The target was the manganese superoxide dismutase of Pseudomonas aeruginosa: MPHALPPLPYAYDALEPHIDALTMEIHHSKHHQTYVNNLNAALEGTPYAEQPVESLLRQLAGLPEKLRTPVVNNGGGHANHSLFWTVMSPQGGGRPDGDLGRAIDEQLGGFEAFKDAFTKAALTRFGSGWAWLSVTPQGSLLVESSGNQDSPLMNGNTPILGLDVWEHAYYLKYQNRRPEYIGAFYNVIDWREVARRYAQALA

The starting design was a helical minibinder of 79 residues: SYMAEKFVEILKKALREEGFSENDIKQVGELYRKAVEMYEKEGTELSKEELVRLAYVILSAFMDPKRRQKVLDKLSKDL

The predicted pose of the binder on its target:
């Protein structure tokens, strides 16, 4: 099966007032759909056409050279947004507990220190990109950022939370006020889903 | 771009007809222009309905619902 746009797990207006409904609709139905269409077009007729996008990104150097840029740009866009929709929820917010909460306390200095580092990663990403909470191959938590549609998967890490800081993710409601967008994001994070992804990354 | 300028001028005309100050018209017009140009740069085409909804989002922070709806109705007609 070629790649497909995953359905949103909630209505386009479900994240109001933190992310406006028009942004969610255009972002999902047009931006993400375009990444999917372009990825499928680039991979058509190749042995890679039905491989999971996460696998392609992890093994980028093993791809024919002419496929690498389309896979990074469009495969990264597809993978990044697929994660993004799932780690947000209209019932989001609060803080993690359990294994993830303990890992944040022990490895990142606590939840407030995590938020400071994550906010800094999101604010200081010049231009288009993403801020991430990732798990390294050694099982450690890492706060990082990436440019454009690059994925932590390309470096062997497993992202478990991501925030899109491309202007198309926030400009309609927040204009140049990226700090307000980042602050609002903490109200919609689905920490249960992030924790589930943390456990999977460790397995 | 030419299309972004066209849409902005239609919105500005609607705002003037509803008696907004030139300062407000300039501020709203710049936000709308930048939003339209953002989508154009990324190759995203907006429908007429989406262009009206875009104006709705921008205007919702600036004015009461009745004045906002009058501007949106004019924009929708002239787009």
């Amino acid at each position: 099966m070629p790649h497909a746009l995953p359905p949103l797990p909630y209505a386009y207006d479900a994240l109001e007032p933190h992310i406006d409904a028009l942004t969610m609709e255009i972002h999902h139905s047009k931006h993400h759909q375009t990444y999917v269409n372009n990825l499928n077009a680039a991979l058509e007729g190749t042995p890679y056409a039905e491989q999971p996008v996460e696998s392609l990104l992890r093994q980028l150097a093993g791809l024919p050279e002419k496929l690498r840029t389309p896979v990074v740009n469009n495969g990264g866009g597809h993978a990044n947004h697929s994660l993004f929709w799932t780690v947000m929820s209209p019932q989001g917010g609060g803080r993690p507990d359990g294994d993830l909460g303990r890992a944040i306390d022990e490895q990142l200095g606590g939840f407030e220190a995590f938020k400071d580092a994550f906010t800094k990663a999101a604010l200081t990403r010049f231009g288009s990109g993403w801020a991430w909470l990732s798990v390294t191959p050694q099982g450690s938590l890492l706060v990082e950022s990436s440019g454009n549609q690059d994925s932590p998967l390309m470096n062997g890490n497993t992202p478990i939370l991501g925030l899109d800081v491309w202007e198309h993710a926030y400009y309609l409601k927040y204009q140049n006020r990226r700090p307000e967008y980042i602050g609002a994001f903490y109200n919609v994070i689905d920490w249960r889903e992030v924790a589930r992804r943390y456990a999977q990354a460790l397995a | 771009s030419y299309m972004a300028e066209k849409f902005v001028e239609i919105l500005k005309k609607a705002l003037r007809e509803e008696g907004f100050s030139e300062n407000d018209i300039k501020q709203v017009g710049e936000l709308y222009r930048k939003a339209v140009e953002m989508y154009e740069k990324e190759g995203t085409e907006l429908s007429k309905e989406e262009l009206v909804r875009l104006a709705y989002v921008i205007l919702s922070a600036f004015m009461d619902p009745k004045r906002r709806q009058k501007v949106l109705d004019k924009l929708s007609k002239d787009l």

The site joined two mostly helical stretches of the target. One offered hydrophobic L22 and I26 among D20, E25, K30 and H31, and the other ran from W166 to Q175, exposing Y171 and L172. From the binder's second helix, L31 met target Q175, K34 and A35 lay against target Y171, and M38 covered target E167, H168 and Y171. Binder Y39 spanned target I26, H31 and L172, while E42 hydrogen-bonded to both histidines. The following binder loop touched target K30 through T44 and E45. On the third helix, E50 and R53 formed salt bridges with target K30 and E25, respectively, and L54 and V57 met the target's leucine patch.

All structures and effects here were computed, with a model's assessment of each interface standing in for laboratory measurement.

The first candidate, A35->M + Y39->M + T44->F, was predicted to bind about as well as the start, which remained the incumbent. M39 kept target I26 and H31 but let go of L172, which M35 picked up. F44 spread across target K30, H31 and T34, while binder E45 lost its backbone hydrogen bond. Gains and losses may have cancelled.

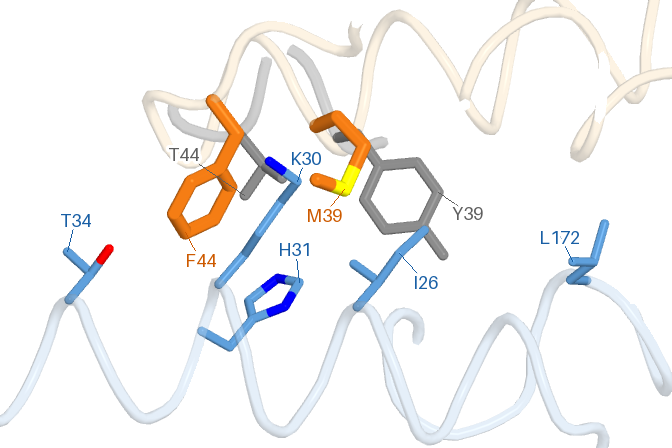
Y39->M and T44->F near target I26, K30, H31, T34 and L172, with old side chains in gray, new ones in orange and target residues in blue. Here and below, any dashes link polar atoms that lie close in one sampled model; the discussion ignores those that don't recur across predictions.

R16->K + D24->E + M63->P was predicted to bind far worse. None of the original residues had steady target contacts, yet the binder could no longer be placed reliably. Proline may have strained the loop at 63, but the contacts offered no explanation.

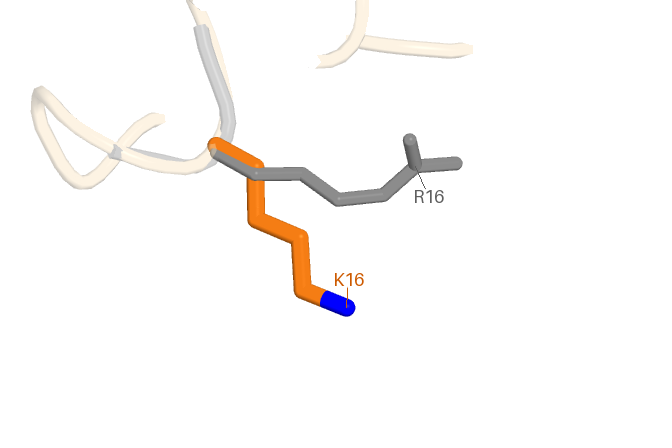
R16->K, with the old binder overlaid on the new pose and no target residue close enough to draw.

With K34->Y + E42->N + T44->H, predicted binding was also far worse, and the docking became uncertain. All three positions had touched the target. Asparagine, shorter than glutamate and uncharged, might have failed to bridge target H31 and H168, though its effect was not isolated.

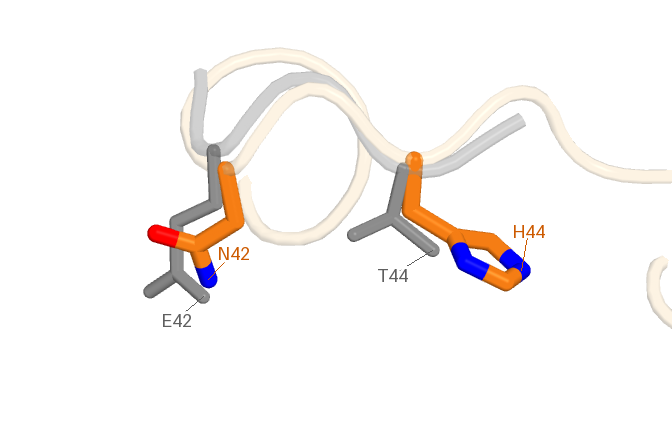
E42->N and T44->H, with the old binder overlaid on the new pose and no target residue within drawing range.

Y39->L + E45->Y + L54->Y was predicted to bind much worse. L39 retained only target I26, giving up H31 and L172, and Y45 merely grazed target K30 where there had been a backbone hydrogen bond. Y54 reached target L22, I26 and L172, but that broader coverage apparently did not compensate.

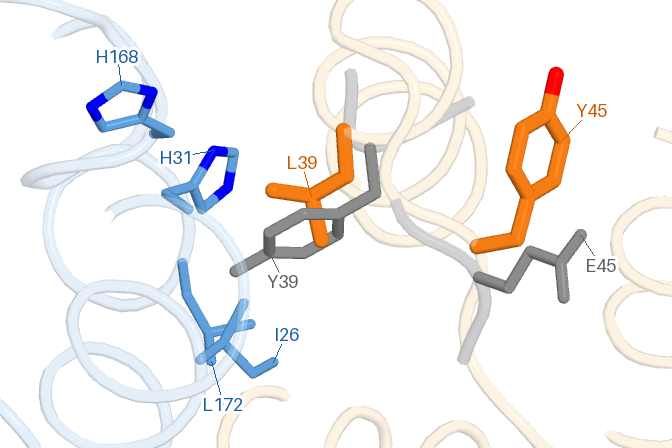
Y39->L and E45->Y with target I26, H31, H168 and L172.

F7->K + V36->L + V52->I left predicted binding essentially unchanged and was not kept. These positions lay off the interface, and their indirect effects were mixed: binder T44 gained a hydrogen bond to target H31, while A35 and V57 lost touch with target Y171 and L172, respectively.

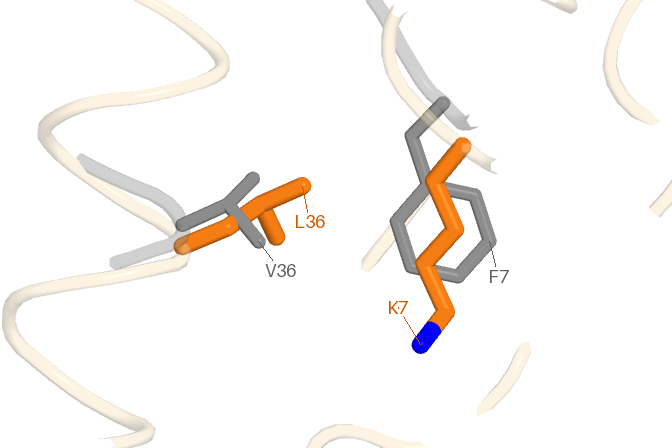
F7->K and V36->L, with no target residue near enough to show.

The candidate Y39->W + L54->M + V57->I was predicted to bind on a par with the incumbent, which stayed. Its pose differed, however. W39 lay against target Y171 and hydrogen-bonded to the L172 backbone, I57 moved onto target E167, Y171 and L172, and M54 made little contact. The tie therefore said little about how these residues suited the original arrangement.

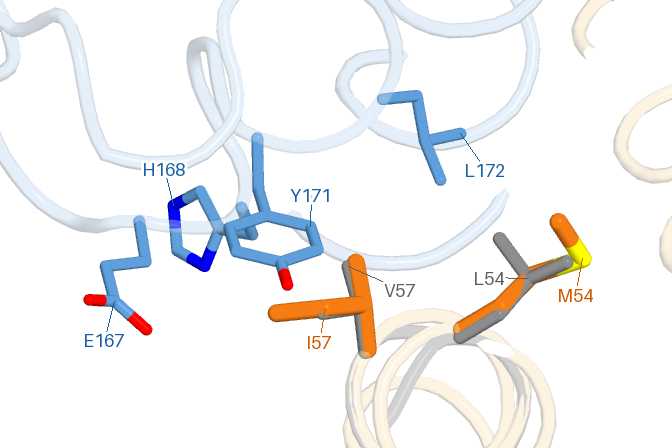
V57->I and L54->M near target E167, H168, Y171 and L172, with the old binder overlaid on the new pose.

Y32->L + M38->K + V52->I was predicted to bind worse. Only M38 had contacted the target, laying its flexible, nonpolar chain over E167, H168 and Y171. Lysine might have paired with target E167, but the binder shifted and K38 ended up near the like charge of target K173. The cost of burying a charge could explain the move.

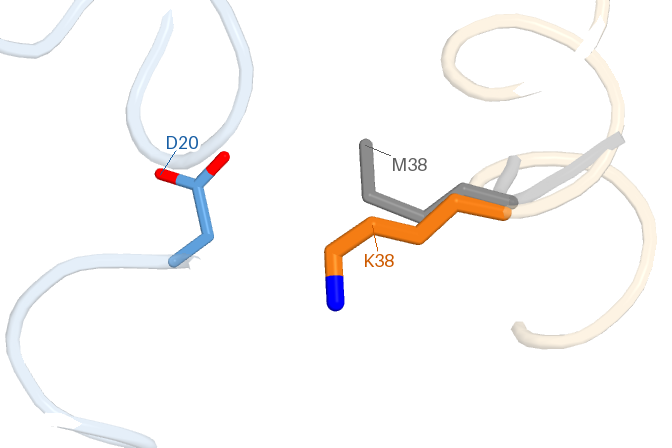
M38->K and target D20, with the old binder overlaid on the new pose.

D24->N + L31->K + T44->I was predicted to bind better and became the incumbent. N24 stayed off the interface, and K31 rested against target Q175 as leucine had. I44 kept target K30 and added H31. Replacing a hydroxyl with more hydrocarbon plausibly improved the fit against the lysine stem and histidine ring, although the gain belonged to the three mutations together.

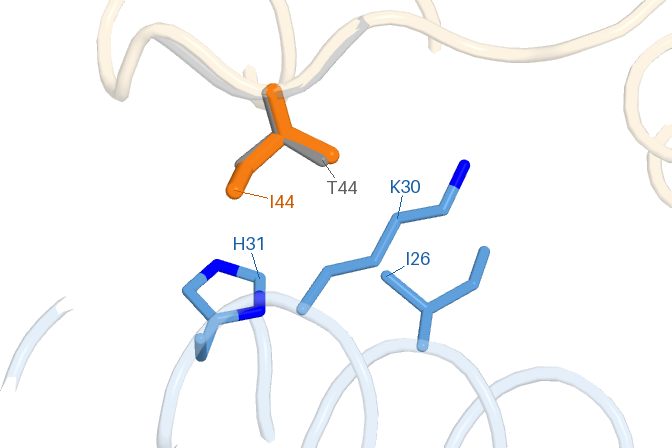
T44->I beside target I26, K30 and H31.

Against this new incumbent, K34->V + M38->V + Y39->T was predicted to bind far worse. V34 still met target Y171, but V38 lost target H168 and T39 only brushed target I26. These short, branched side chains probably could not reach across the site, and a new salt bridge from binder K41 to target E167 did not rescue the candidate.

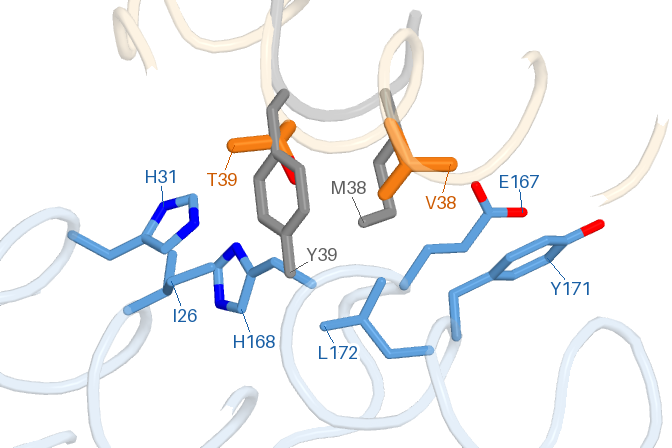
M38->V and Y39->T with target I26, H31, E167, H168, Y171 and L172.

Predicted binding worsened with I44->E + E45->Y + V57->L. E44 kept target K30 and H31 and added a hydrogen bond to T34, while Y45 preserved the backbone bond. L57 traded target L22 for D20, a poorer partner for a hydrocarbon, and binder K31 left target Q175. Those changes, or the cost of stripping water from E44, may have outweighed the added bond.

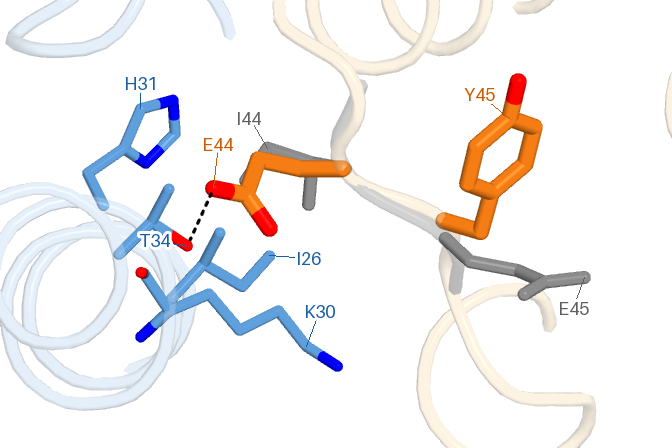
I44->E and E45->Y near target I26, K30, H31 and T34.

L46->K + R53->K + L59->F was predicted to bind much worse. In the incumbent, L46 touched target I26, and R53 leaned on target L22 while pairing with E25. In the altered pose, K46 had no steady partner, K53 went to target E167 and Y171, and F59 remained off the interface. The binder seemed to have lost its hold on the target helix carrying L22 and I26.

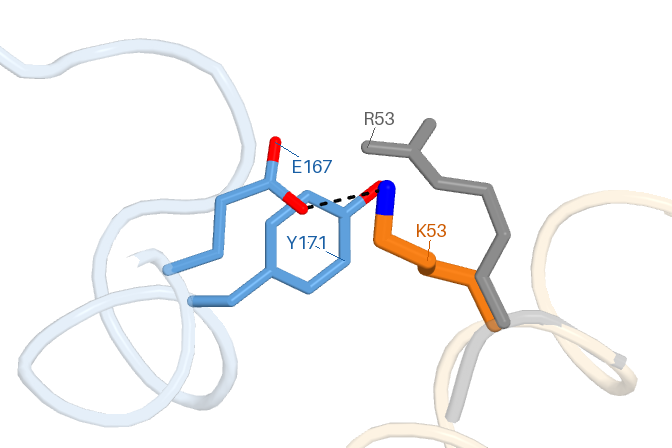
R53->K with target E167 and Y171, the old binder overlaid on the new pose.

F7->K + V28->L + G29->A was predicted to bind better, and all three mutations were carried forward. None made steady contact with the target, so the interface did not explain the gain. F7->K had already appeared in a neutral candidate, which hinted at an effect of the other two on the packing or stability of the second helix.

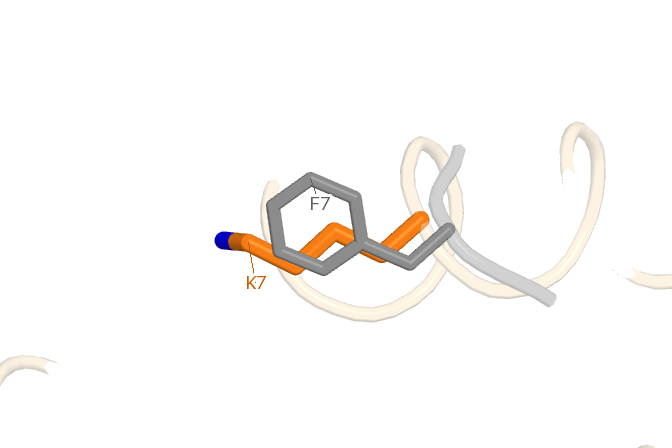
F7->K, with no target residue close enough to draw.

For Y39->W + I44->Q + V57->I, the prediction was far worse binding. No dependable pose emerged after changing residues that together had covered target L22, I26, K30, H31 and L172. W39 and I57 had earlier accompanied a shifted pose, so the bulky indole may have fitted the original arrangement poorly, but it was never tested alone.

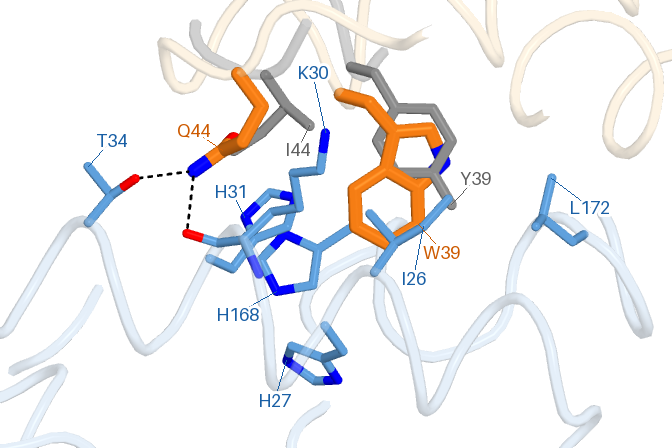
Y39->W and I44->Q with target residues including I26, K30, H31, H168 and L172.

M38->K + I44->T + Q69->K was predicted to bind much like the incumbent and was set aside. The binder docked differently, with K38 against target K173 despite their like charges, and neither T44 nor K69 in steady contact. Why this arrangement held its own was not evident from the contacts.

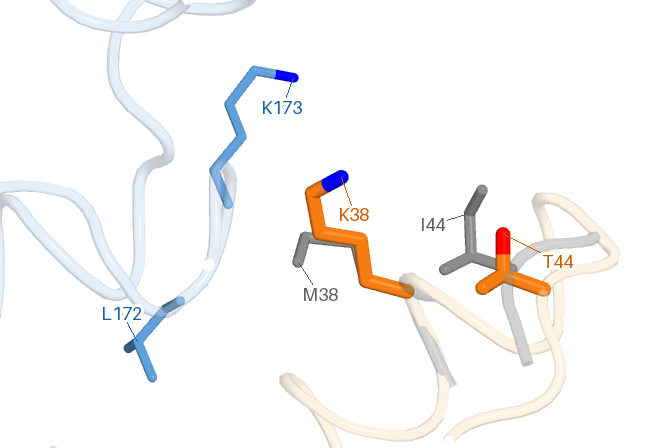
M38->K and I44->T with target L172 and K173, the old binder overlaid on the new pose.

The combination K31->L + M38->K + L46->E was predicted to bind far worse. The pose changed again: L31 moved from target Q175 to I26 and K30, K38 lay by target D20, and E46 lost the contact with target I26. Every candidate carrying K38 had now rearranged, suggesting that the original pose favored an uncharged side chain there.

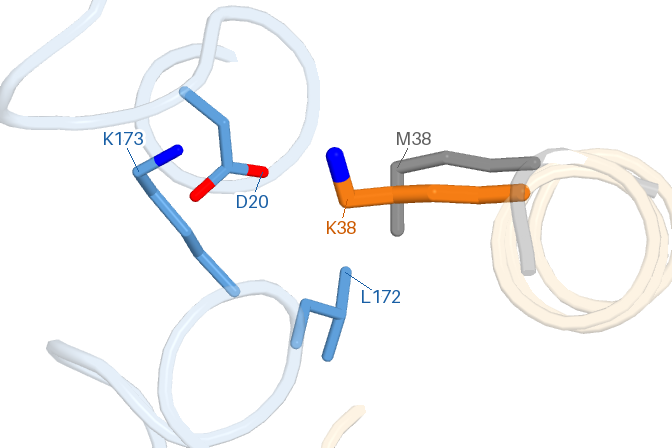
M38->K with target D20, L172 and K173, the old binder overlaid on the new pose.

A35->Y + E50->W + I58->S made no clear difference to predicted binding, so the incumbent stood. Y35 added hydrogen bonds to target Q175 and the L172 backbone, and W50 exchanged the salt bridge with target K30 for contact with L22, E25 and I26. S58 gave up only a marginal contact. Meanwhile binder E42 and E45 lost their hydrogen bonds to target H31 and K30, perhaps offsetting the gains.

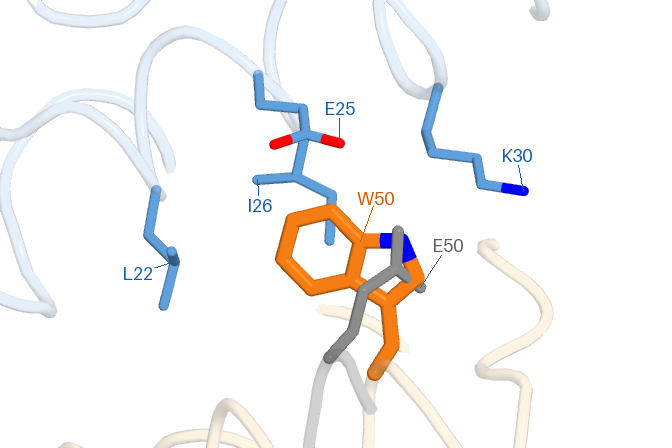
E50->W near target L22, E25, I26 and K30.

K31->E + E50->D + V57->I was predicted to bind worse. E31 left target Q175 to hydrogen-bond with Y171, D50 kept the bridge to target K30 while avoiding E25, and I57 retained both target leucines. Binder L46 slipped off target I26, but these modest changes did not clearly account for the decline.

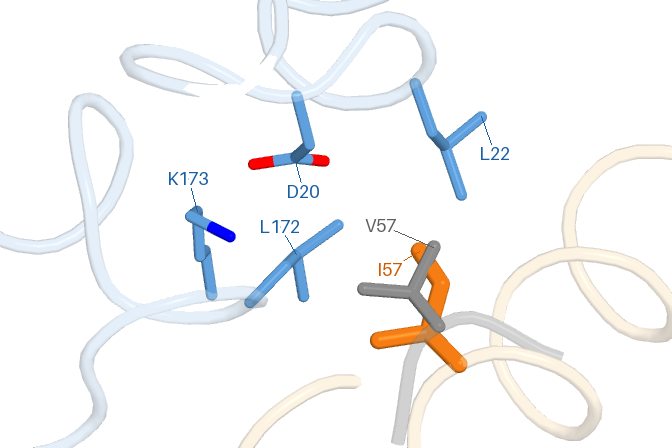
V57->I beside target D20, L22, L172 and K173.

With M38->V + Y39->F + I44->S, the design was predicted to bind far worse. V38 kept the methionine's partners, and F39 touched target T23, I26 and L172, with a backbone hydrogen bond to H31. The small S44, however, lost target K30 and H31, and binder E42 lost its hydrogen bonds to both histidines. A loosened grip on that pair was a plausible cause.

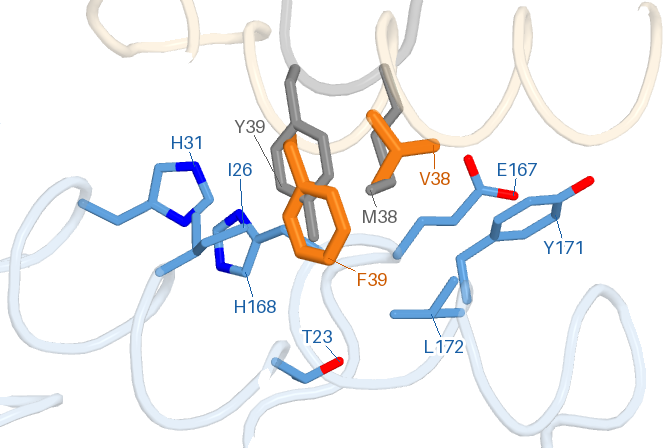
Y39->F and M38->V with target T23, I26, H31, E167, H168, Y171 and L172.

K7->Y + A29->G + L54->I was predicted to bind better and replaced the incumbent. Y7 and the restored G29 had no steady target contacts. Where L54 had only skimmed target L22 and L172, I54 settled against both, so branching nearer the backbone may have suited this hydrophobic patch. Binder E50 also no longer sat near the like charge of target E25, although L46 lost target I26. No mutation's share was isolated.

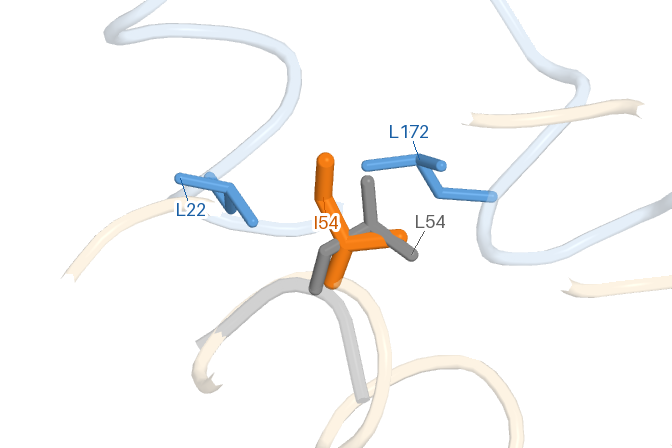
L54->I with target L22 and L172.

That candidate was the best overall, with a confidently modelled interface, and was predicted to bind far better than the start. It carried F7->Y + D24->N + V28->L + L31->K + T44->I + L54->I: SYMAEKYVEILKKALREEGFSENNIKQLGEKYRKAVEMYEKEGIELSKEELVRIAYVILSAFMDPKRRQKVLDKLSKDL

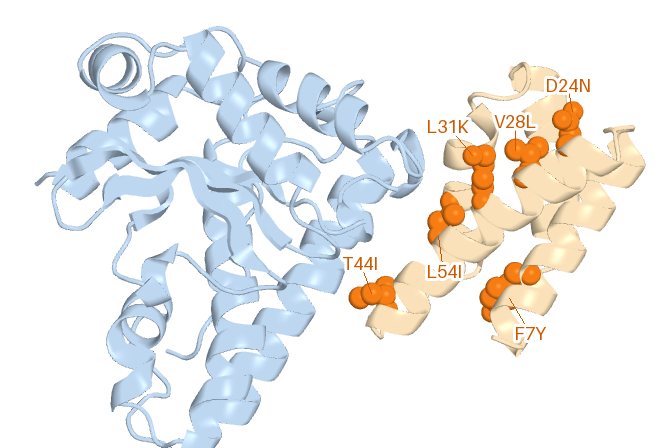
The whole final complex, with the target in pale blue, the binder in pale orange and side chains that differ from the start as orange spheres.

The predictions favored a binder centered on a long, uncharged M38 over target E167, H168 and Y171, a Y39 spanning target I26, H31 and L172, and an E42 hydrogen-bonding to both histidines. Around these, they favored medium-sized hydrophobic residues: I44 against target K30 and H31, and I54 and V57 on target L22 and L172. Complementary charges lined the edge, with binder K34, E50 and R53 paired to target E167, K30 and E25, while binder K31 met target Q175 and E45 kept its backbone bond to target K30.

Because mutations came in groups, the things to avoid were patterns rather than isolated effects. The predictions went against candidates with leucine, threonine or phenylalanine at binder position 39, valine at 38, or an E42 that was replaced or lost both histidine bonds, and polar replacements at 44 never accompanied a gain. Lysine at 38, tryptophan at 39 and a charge at 46 always came with a shifted or uncertain pose. Extra contacts alone did not ensure better predicted binding, and every improvement kept M38, Y39 and E42.